User: What surface does this 73-residue minibinder cover on its target, a DUF4143 domain-containing protein from Shewanella?

Target: MDKWSFLATVLEDDGRISEAIATGAAWEIWMQVELMIACRRLGWSVARELPYPAPLERKRLDMMFSDGREKVALELKVESAQTSGDALMAKVEDDRHKLALYPQSPGLSRWLLVLGYSWPVRCAMEDLERQQPERVILRIRGGIAAMLWEI

Starting binder: MNEIYELFSELSEKDQKIVREEIDEYLKKKKESGDIKKVRRIMLKRAAQQLKDNKAPNPKLALKVIRLVFSVL

This is the structural model for those sequences.
């Protein structure tokens, strides 16, 4: 699974993402569904809200998907009117810690995907990319910044 | 992190049940308290007593798993 191609898929319809943001609504679950649809169109298997393995089964993983060869455990966080700037980045750190608890195994990658649009968030994403260039990829299209952080 | 899962899988079903129950209780108490270090100390003491009272087959390993989980939760 290629990270740059995944980000291109995420941002394929940046206009719809901008429309979702403009509603002022919480749009994270909608984005999960949009990603599931996009992945299924590529022939990938996807599942939402999977429990972590015992003994941590009270934790839920946002998405698991596979291209037939590899699997990705994915956590998604989006900037919204309800959660923006530093508040978003604090929740991103919480999600990074949570995803680090997901067990490692051959053929499984752990990705944290963050979508944002504000200047402070874009700056934070650029800082993270600079600090960890081997693990963080940032792609921007139409004012939407998508950061993919391999945990 | 794989250490938690590996050690847990080595426990008997009886020990696994006790470990899961103690983790669930910790999460409840953590939600109710602002002093996480105090909750961890109290709940580790409780977990040790629960393992003893229920004659856990491998109480040392079970408690080690509980301690590791509390350190990351």
């Amino acid at each position: 699974m290629d990270k740059w191609s995944f980000l291109a898929t995420v941002l394929e319809d940046d206009g719809r993402i901008s429309e979702a943001i403009a509603t002022g609504a919480a749009w994270e679950i909608w984005m999960q569904v949009e990603l599931m649809i996009a992945c299924r169109r590529l022939g990938w298997s996807v599942a939402r809200e999977l429990p972590y393995p015992a003994p941590l089964e009270r934790k839920r993983l946002d998405m698991m998907f596979s291209d037939g060869r590899e699997k990705v455990a994915l956590e998604l966080k989006v900037e919204s009117a309800q959660t923006s700037g530093d508040a978003l980045m604090a929740k991103v750190e919480d999600d990074r810690h949570k995803l680090a608890l997901y067990p490692q195994s051959p053929g499984l990658s752990r990705w944290l995907l963050v979508l944002g649009y504000s200047w402070p968030v874009r700056c934070a994403m650029e800082d993270l990319e600079r600090q960890q260039p081997e693990r963080v990829i940032l792609r921007i299209r139409g004012g939407i910044a998508a950061m993919l952080w391999e945990i | 992190m794989n250490e938690i899962y590996e050690l847990f899988s080595e426990l008997s079903e009886k020990d696994q049940k006790i470990v899961r129950e103690e983790i669930d209780e910790y999460l409840k108490k953590k939600k109710e308290s602002g002093d996480i270090k105090k909750v961890r100390r109290i709940m580790l003491k409780r977990a040790a007593q629960q393992l003893k009272d229920n004659k856990a087959p491998n109480p040392k390993l079970a408690l080690k798993v509980i301690r590791l989980v509390f350190s990351v939760l």

Expert: The site comprises the target's Y52 to K59 loop, the helical residues H97 and L101, and the following loop through Q104. The starting binder has no reliable placement there. Every structure and outcome here is a computed prediction, not a laboratory measurement.

User: Is the binder replacement K28→D affinity-enhancing, affinity-reducing or neutral?

Expert: Affinity-enhancing, by prediction. D28, in helix 2, forms a salt bridge with target R58, which the original lysine may repel. This candidate becomes the working design.

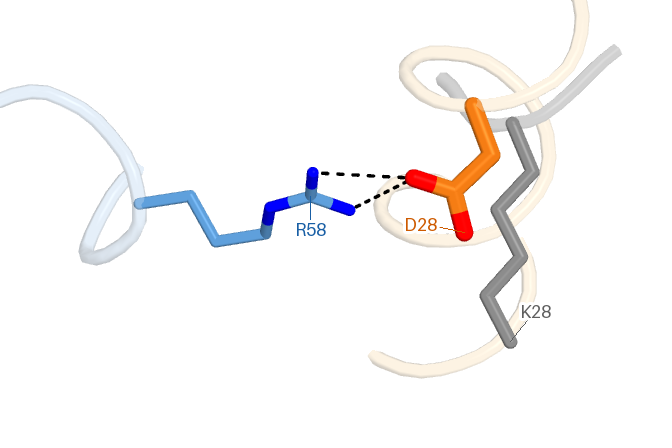
K28→D beside target R58, with the old side chain gray, the new one orange and target residues blue. These views use one predicted model apiece and draw its polar contacts as dashes; only those that persist from model to model count as bonds in the text.

User: Does V69→M make it a better binder?

Expert: No, it is predicted to be about the same. In helix 4, valine rests against target L56, and methionine also reaches P55. Contacts elsewhere are both gained and lost, perhaps cancelling out. V69 stays.

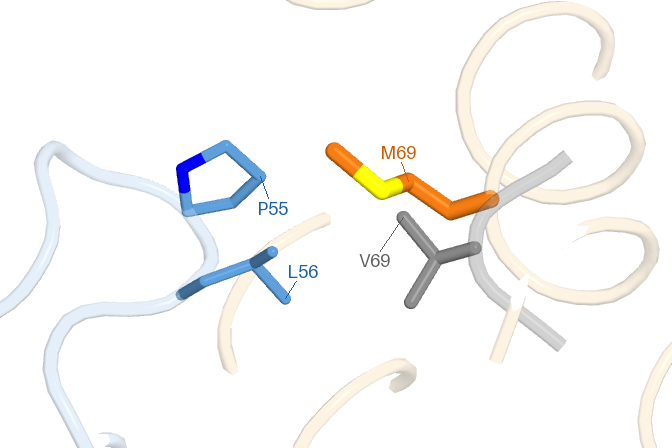
V69→M with target P55 and L56.

User: What would you expect from D24→N?

Expert: Expect stronger binding, probably. This helix 2 residue still lies against target R58 but loses a backbone hydrogen bond to it, so the contacts don't explain the gain. N24 is kept.

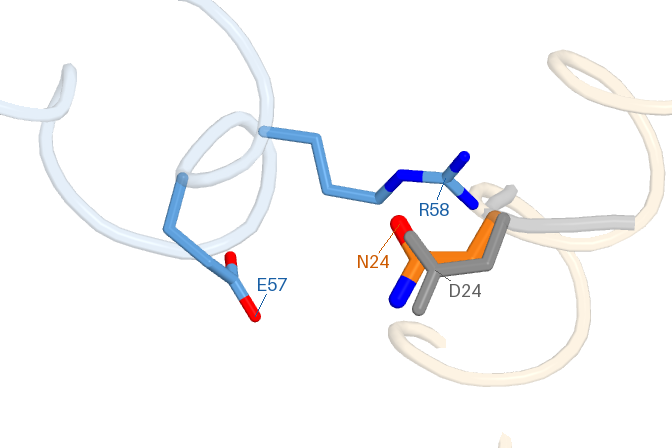
D24→N with target E57 and R58.

User: Would the F8→I candidate bind more weakly than the working design, or more strongly?

Expert: Far more weakly, the prediction says. F8, in helix 1, covers target A54 and P55; with isoleucine, the binder has no dependable placement. A flat ring may suit that surface better than a shorter, branched chain. F8 stays.

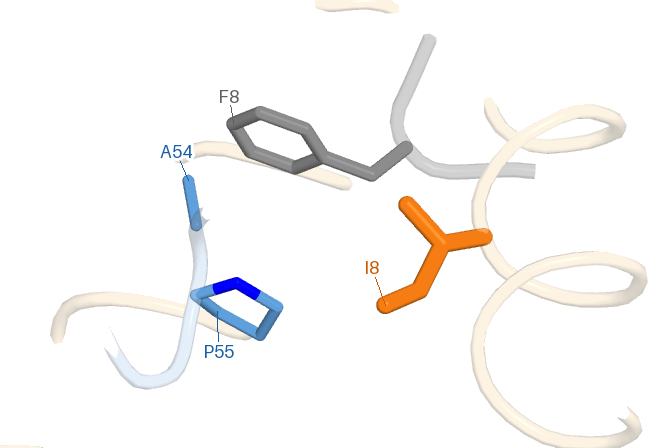
F8→I with target A54 and P55.

User: In the model, does F8→I/I23→A tighten or loosen the complex?

Expert: It loosens the modelled complex. I8 meets target P55 but loses A54, while shortening I23 in helix 2 nearly removes its P55 contact. Binder Y5 shifts its hydrogen bond from the backbone of target L101 to that of P53, and binder N2 loses its bond to target Q104. Neither replacement is kept.

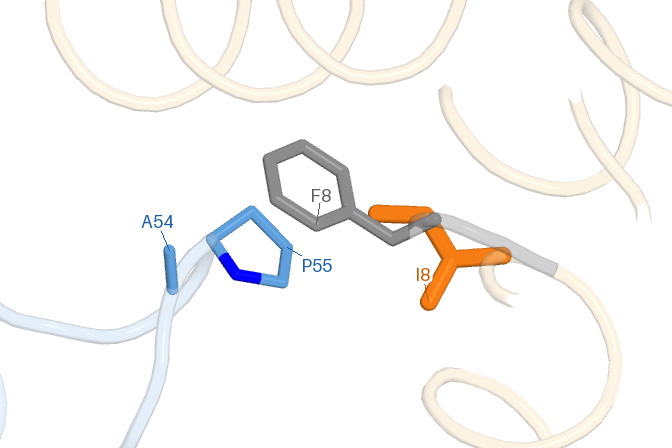
F8→I, from the paired replacement, with target A54 and P55.

User: Characterise the effect of N2→M/V72→F on binding.

Expert: Unfavourable: predicted binding suffers. Loop residue 2 still touches target P103 and Q104, but methionine cannot make asparagine's hydrogen bond to the Q104 backbone. Residue 72, in helix 4, meets target L101 either way. The lost bond is a plausible cause, though neither replacement is tested alone. Both are dropped.

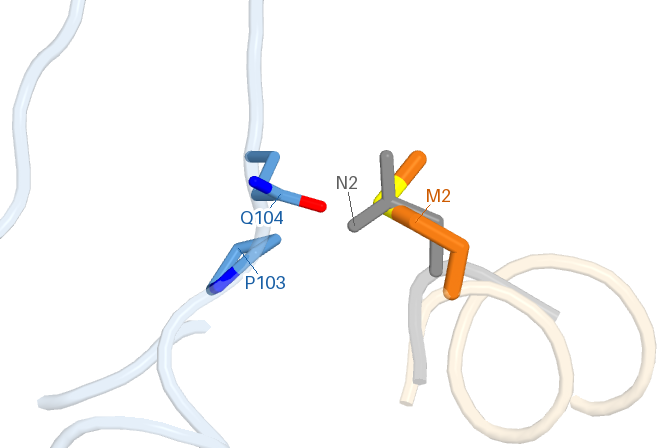
N2→M with target P103 and Q104.

User: How would you categorise M1→Q/F8→Y?

Expert: As affinity-enhancing in the model. The binder's first residue gives up a faint contact with target A100, while tyrosine keeps an aromatic ring on target A54 and P55. These contacts don't reveal which replacement helps. Both join the working design.

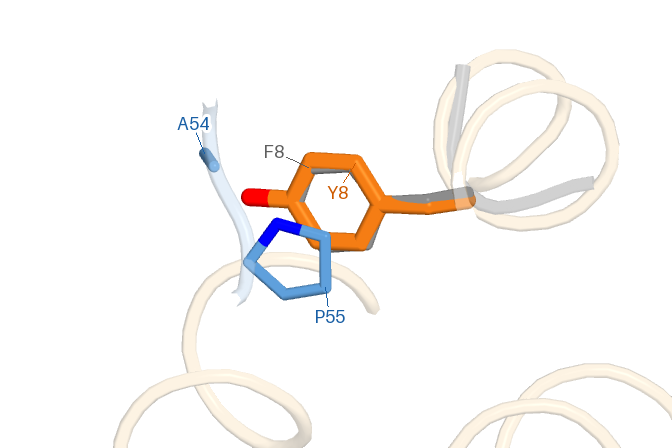
F8→Y with target A54 and P55.

User: Does Q1→D make a better binder?

Expert: No, a worse one by prediction. Glutamine has no lasting target contact and aspartate only grazes target Q104, which leaves the decline unexplained. Q1 stays.

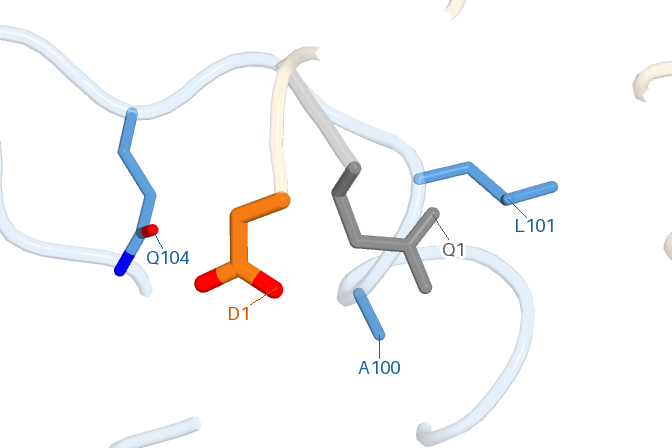
Q1→D with target A100, L101 and Q104.

User: What should I expect from N54→Q/V69→A?

Expert: Expect stronger binding, probably. Binder residue 54, in helix 3, has no consistent target contact either way. A69 largely withdraws from target L56, while binder Y5, I23 and L73 all gain contact with that leucine. The smaller side chain may make room for them, although Q54 could also contribute. Both are carried forward.

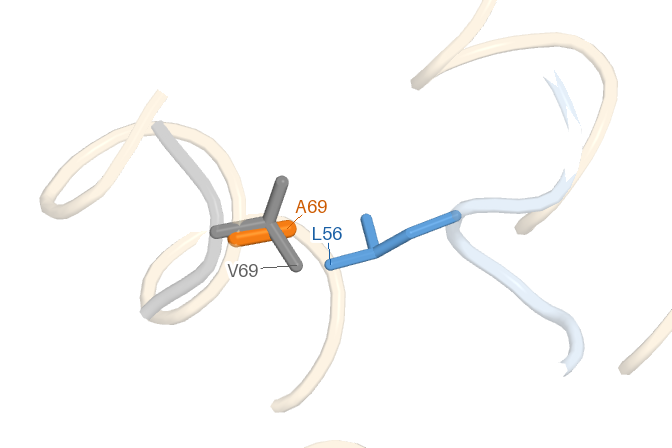
V69→A with target L56.

User: Would the Y5→Q/D28→S candidate be weaker or stronger?

Expert: Much weaker in the model, with no trustworthy placement. Y5, in helix 1, touches target P53 through L56 plus P103, and hydrogen-bonds to the L101 backbone; D28 pairs with target R58. Glutamine lacks the broad ring and serine the charge, so either loss could matter. Both are dropped.

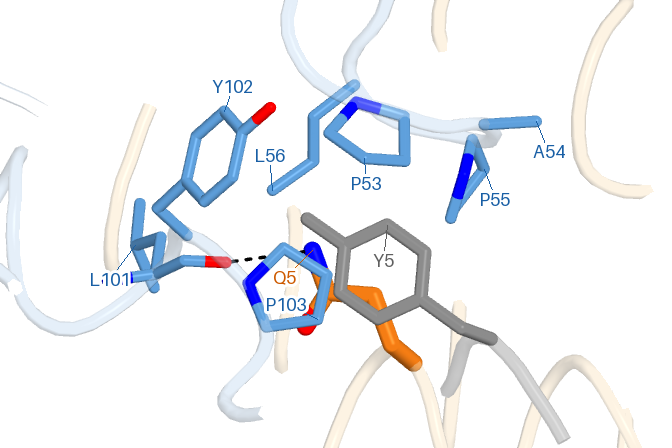
Y5→Q with target P53 through L56 and L101 through P103.

User: Does R20→V/A69→F tighten or loosen the complex?

Expert: Neither; modelled binding is about unchanged. In helix 2, V20 keeps arginine's contact with target P55 but loses its packing and salt bridge with E57. F69 reaches target P55 and L56, while binder I4 and Y5 lose contacts. Gains may offset losses, and the working design stands.

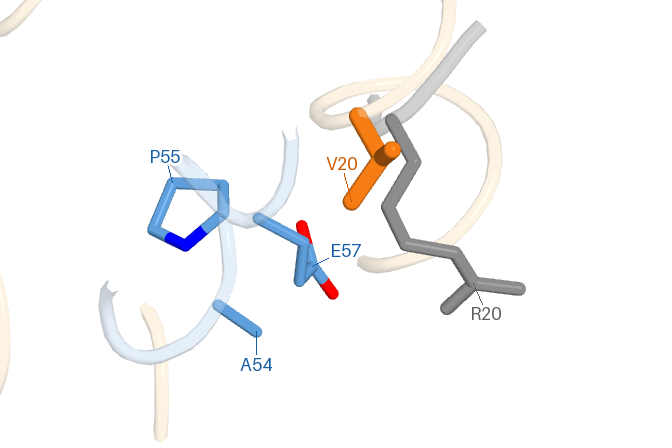
R20→V with target A54, P55 and E57.

User: Characterise the effect of N2→K/Y5→K.

Expert: Strongly unfavourable: predicted binding suffers, and the binder's placement becomes uncertain. The pair removes the Y5 ring and the groups that hydrogen-bond to the target backbone at Q104 and L101. Flexible, charged lysines probably substitute poorly, though the blame can't be divided. Neither is kept.

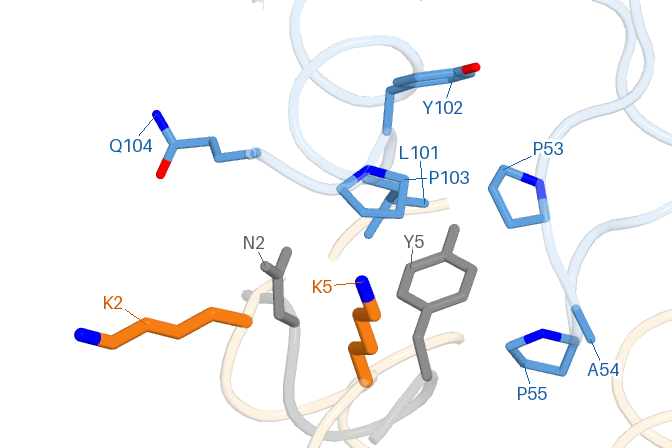
N2→K/Y5→K with target P53 through P55 and L101 through Q104.

User: Which category does N24→Y fall into?

Expert: Affinity-reducing, by prediction. Tyrosine keeps the contact with target R58 and adds packing and a hydrogen bond with E57, but binder R20 loses its own packing against E57. The bulky ring may crowd that arginine. N24 stays.

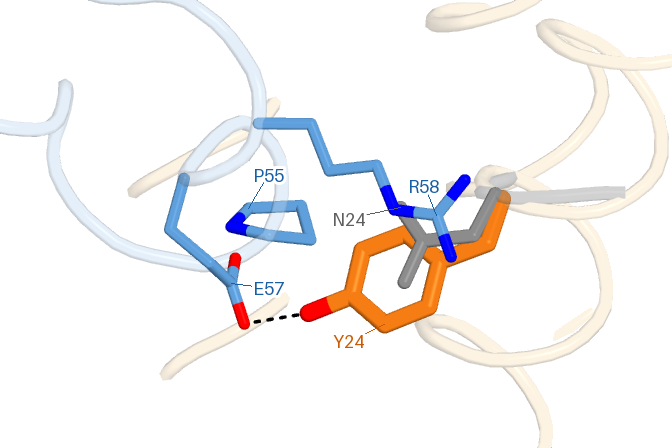
N24→Y with target P55, E57 and R58.

User: Does Q1→E/N24→Y make a better binder?

Expert: No, the model makes it worse than the working design. Where Q1 skims target A100 and Q104, E1 forms a salt bridge with target R110. Y24 again engages target E57 at the expense of binder R20's packing, and the new bridge apparently doesn't compensate. Both are dropped.

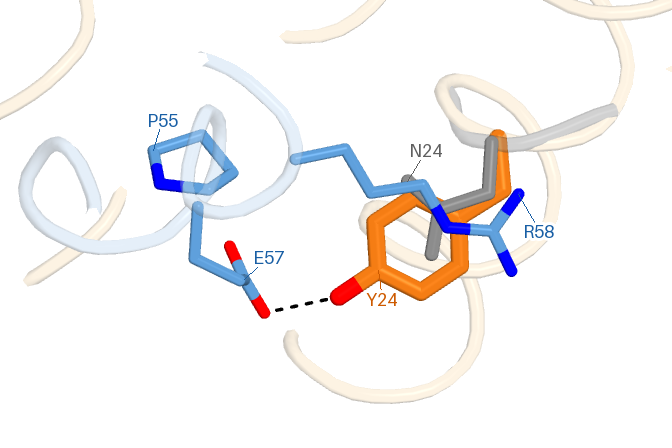
N24→Y, from the paired replacement, with target P55, E57 and R58.

User: What would you expect from N24→D/N58→D?

Expert: Expect much weaker binding, with no reliable placement. N24 lies against target R58, whereas the binder's own N58, in a loop, has no stable target contact. The earlier preference for asparagine at 24 suggests that reversing it hurts, but D58 may contribute too. Both asparagines stay.

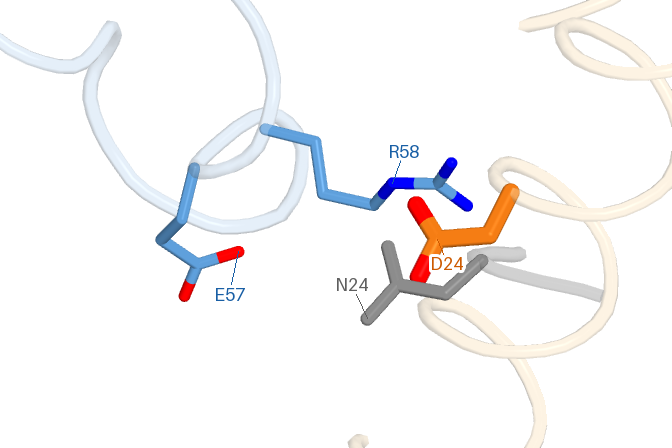
N24→D with target E57 and R58.

User: Would the Q1→S candidate be weaker or stronger?

Expert: Stronger, according to the prediction. Glutamine brushes target A100 and Q104, while serine makes no persistent contact, so the interface offers no clear reason. S1 is kept.

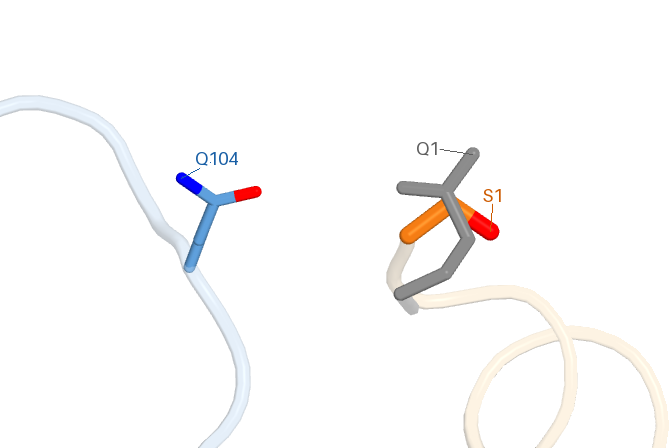
Q1→S with target Q104.

User: Which design is best overall, and what does this target want?

Expert: The best carries M1→S/F8→Y/D24→N/K28→D/N54→Q/V69→A. It is predicted to bind far better than the start, with a confidently modelled interface.

Final binder: SNEIYELYSELSEKDQKIVREEINEYLDKKKESGDIKKVRRIMLKRAAQQLKDQKAPNPKLALKVIRLAFSVL

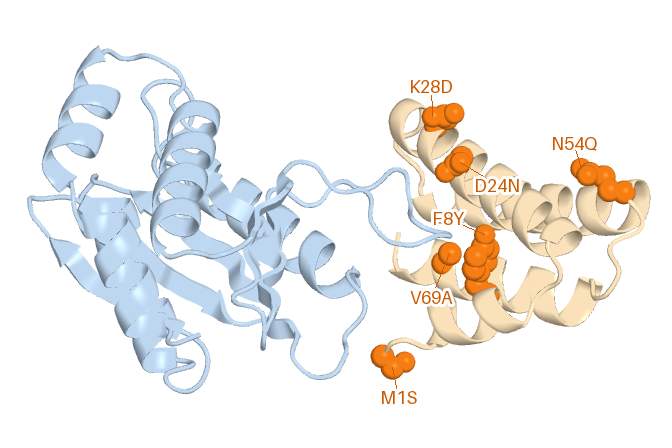
The whole final complex, with the target pale blue, the binder pale orange and side chains that differ from the start as orange spheres.

The predictions favor aromatic and nonpolar cover for target P53 through L56: tyrosines at binder positions 5 and 8, supported by I4, I23 and L73. Position 69 can be small, and extra bulk there shows no advantage. Along helix 2, they favor an acid at 28 for target R58 and a neutral amide at 24. Binder R20 pairs with target E57, though it isn't shown to be essential. Across the site, binder N2, Y5 and V72 hydrogen-bond to target Q104, L101 and H97, respectively.

They disfavor isoleucine at binder position 8, aspartate or tyrosine at 24, aspartate at 1, and the paired replacements that remove N2 or Y5. An added contact is no assurance of better predicted binding, particularly when a neighbour loses one.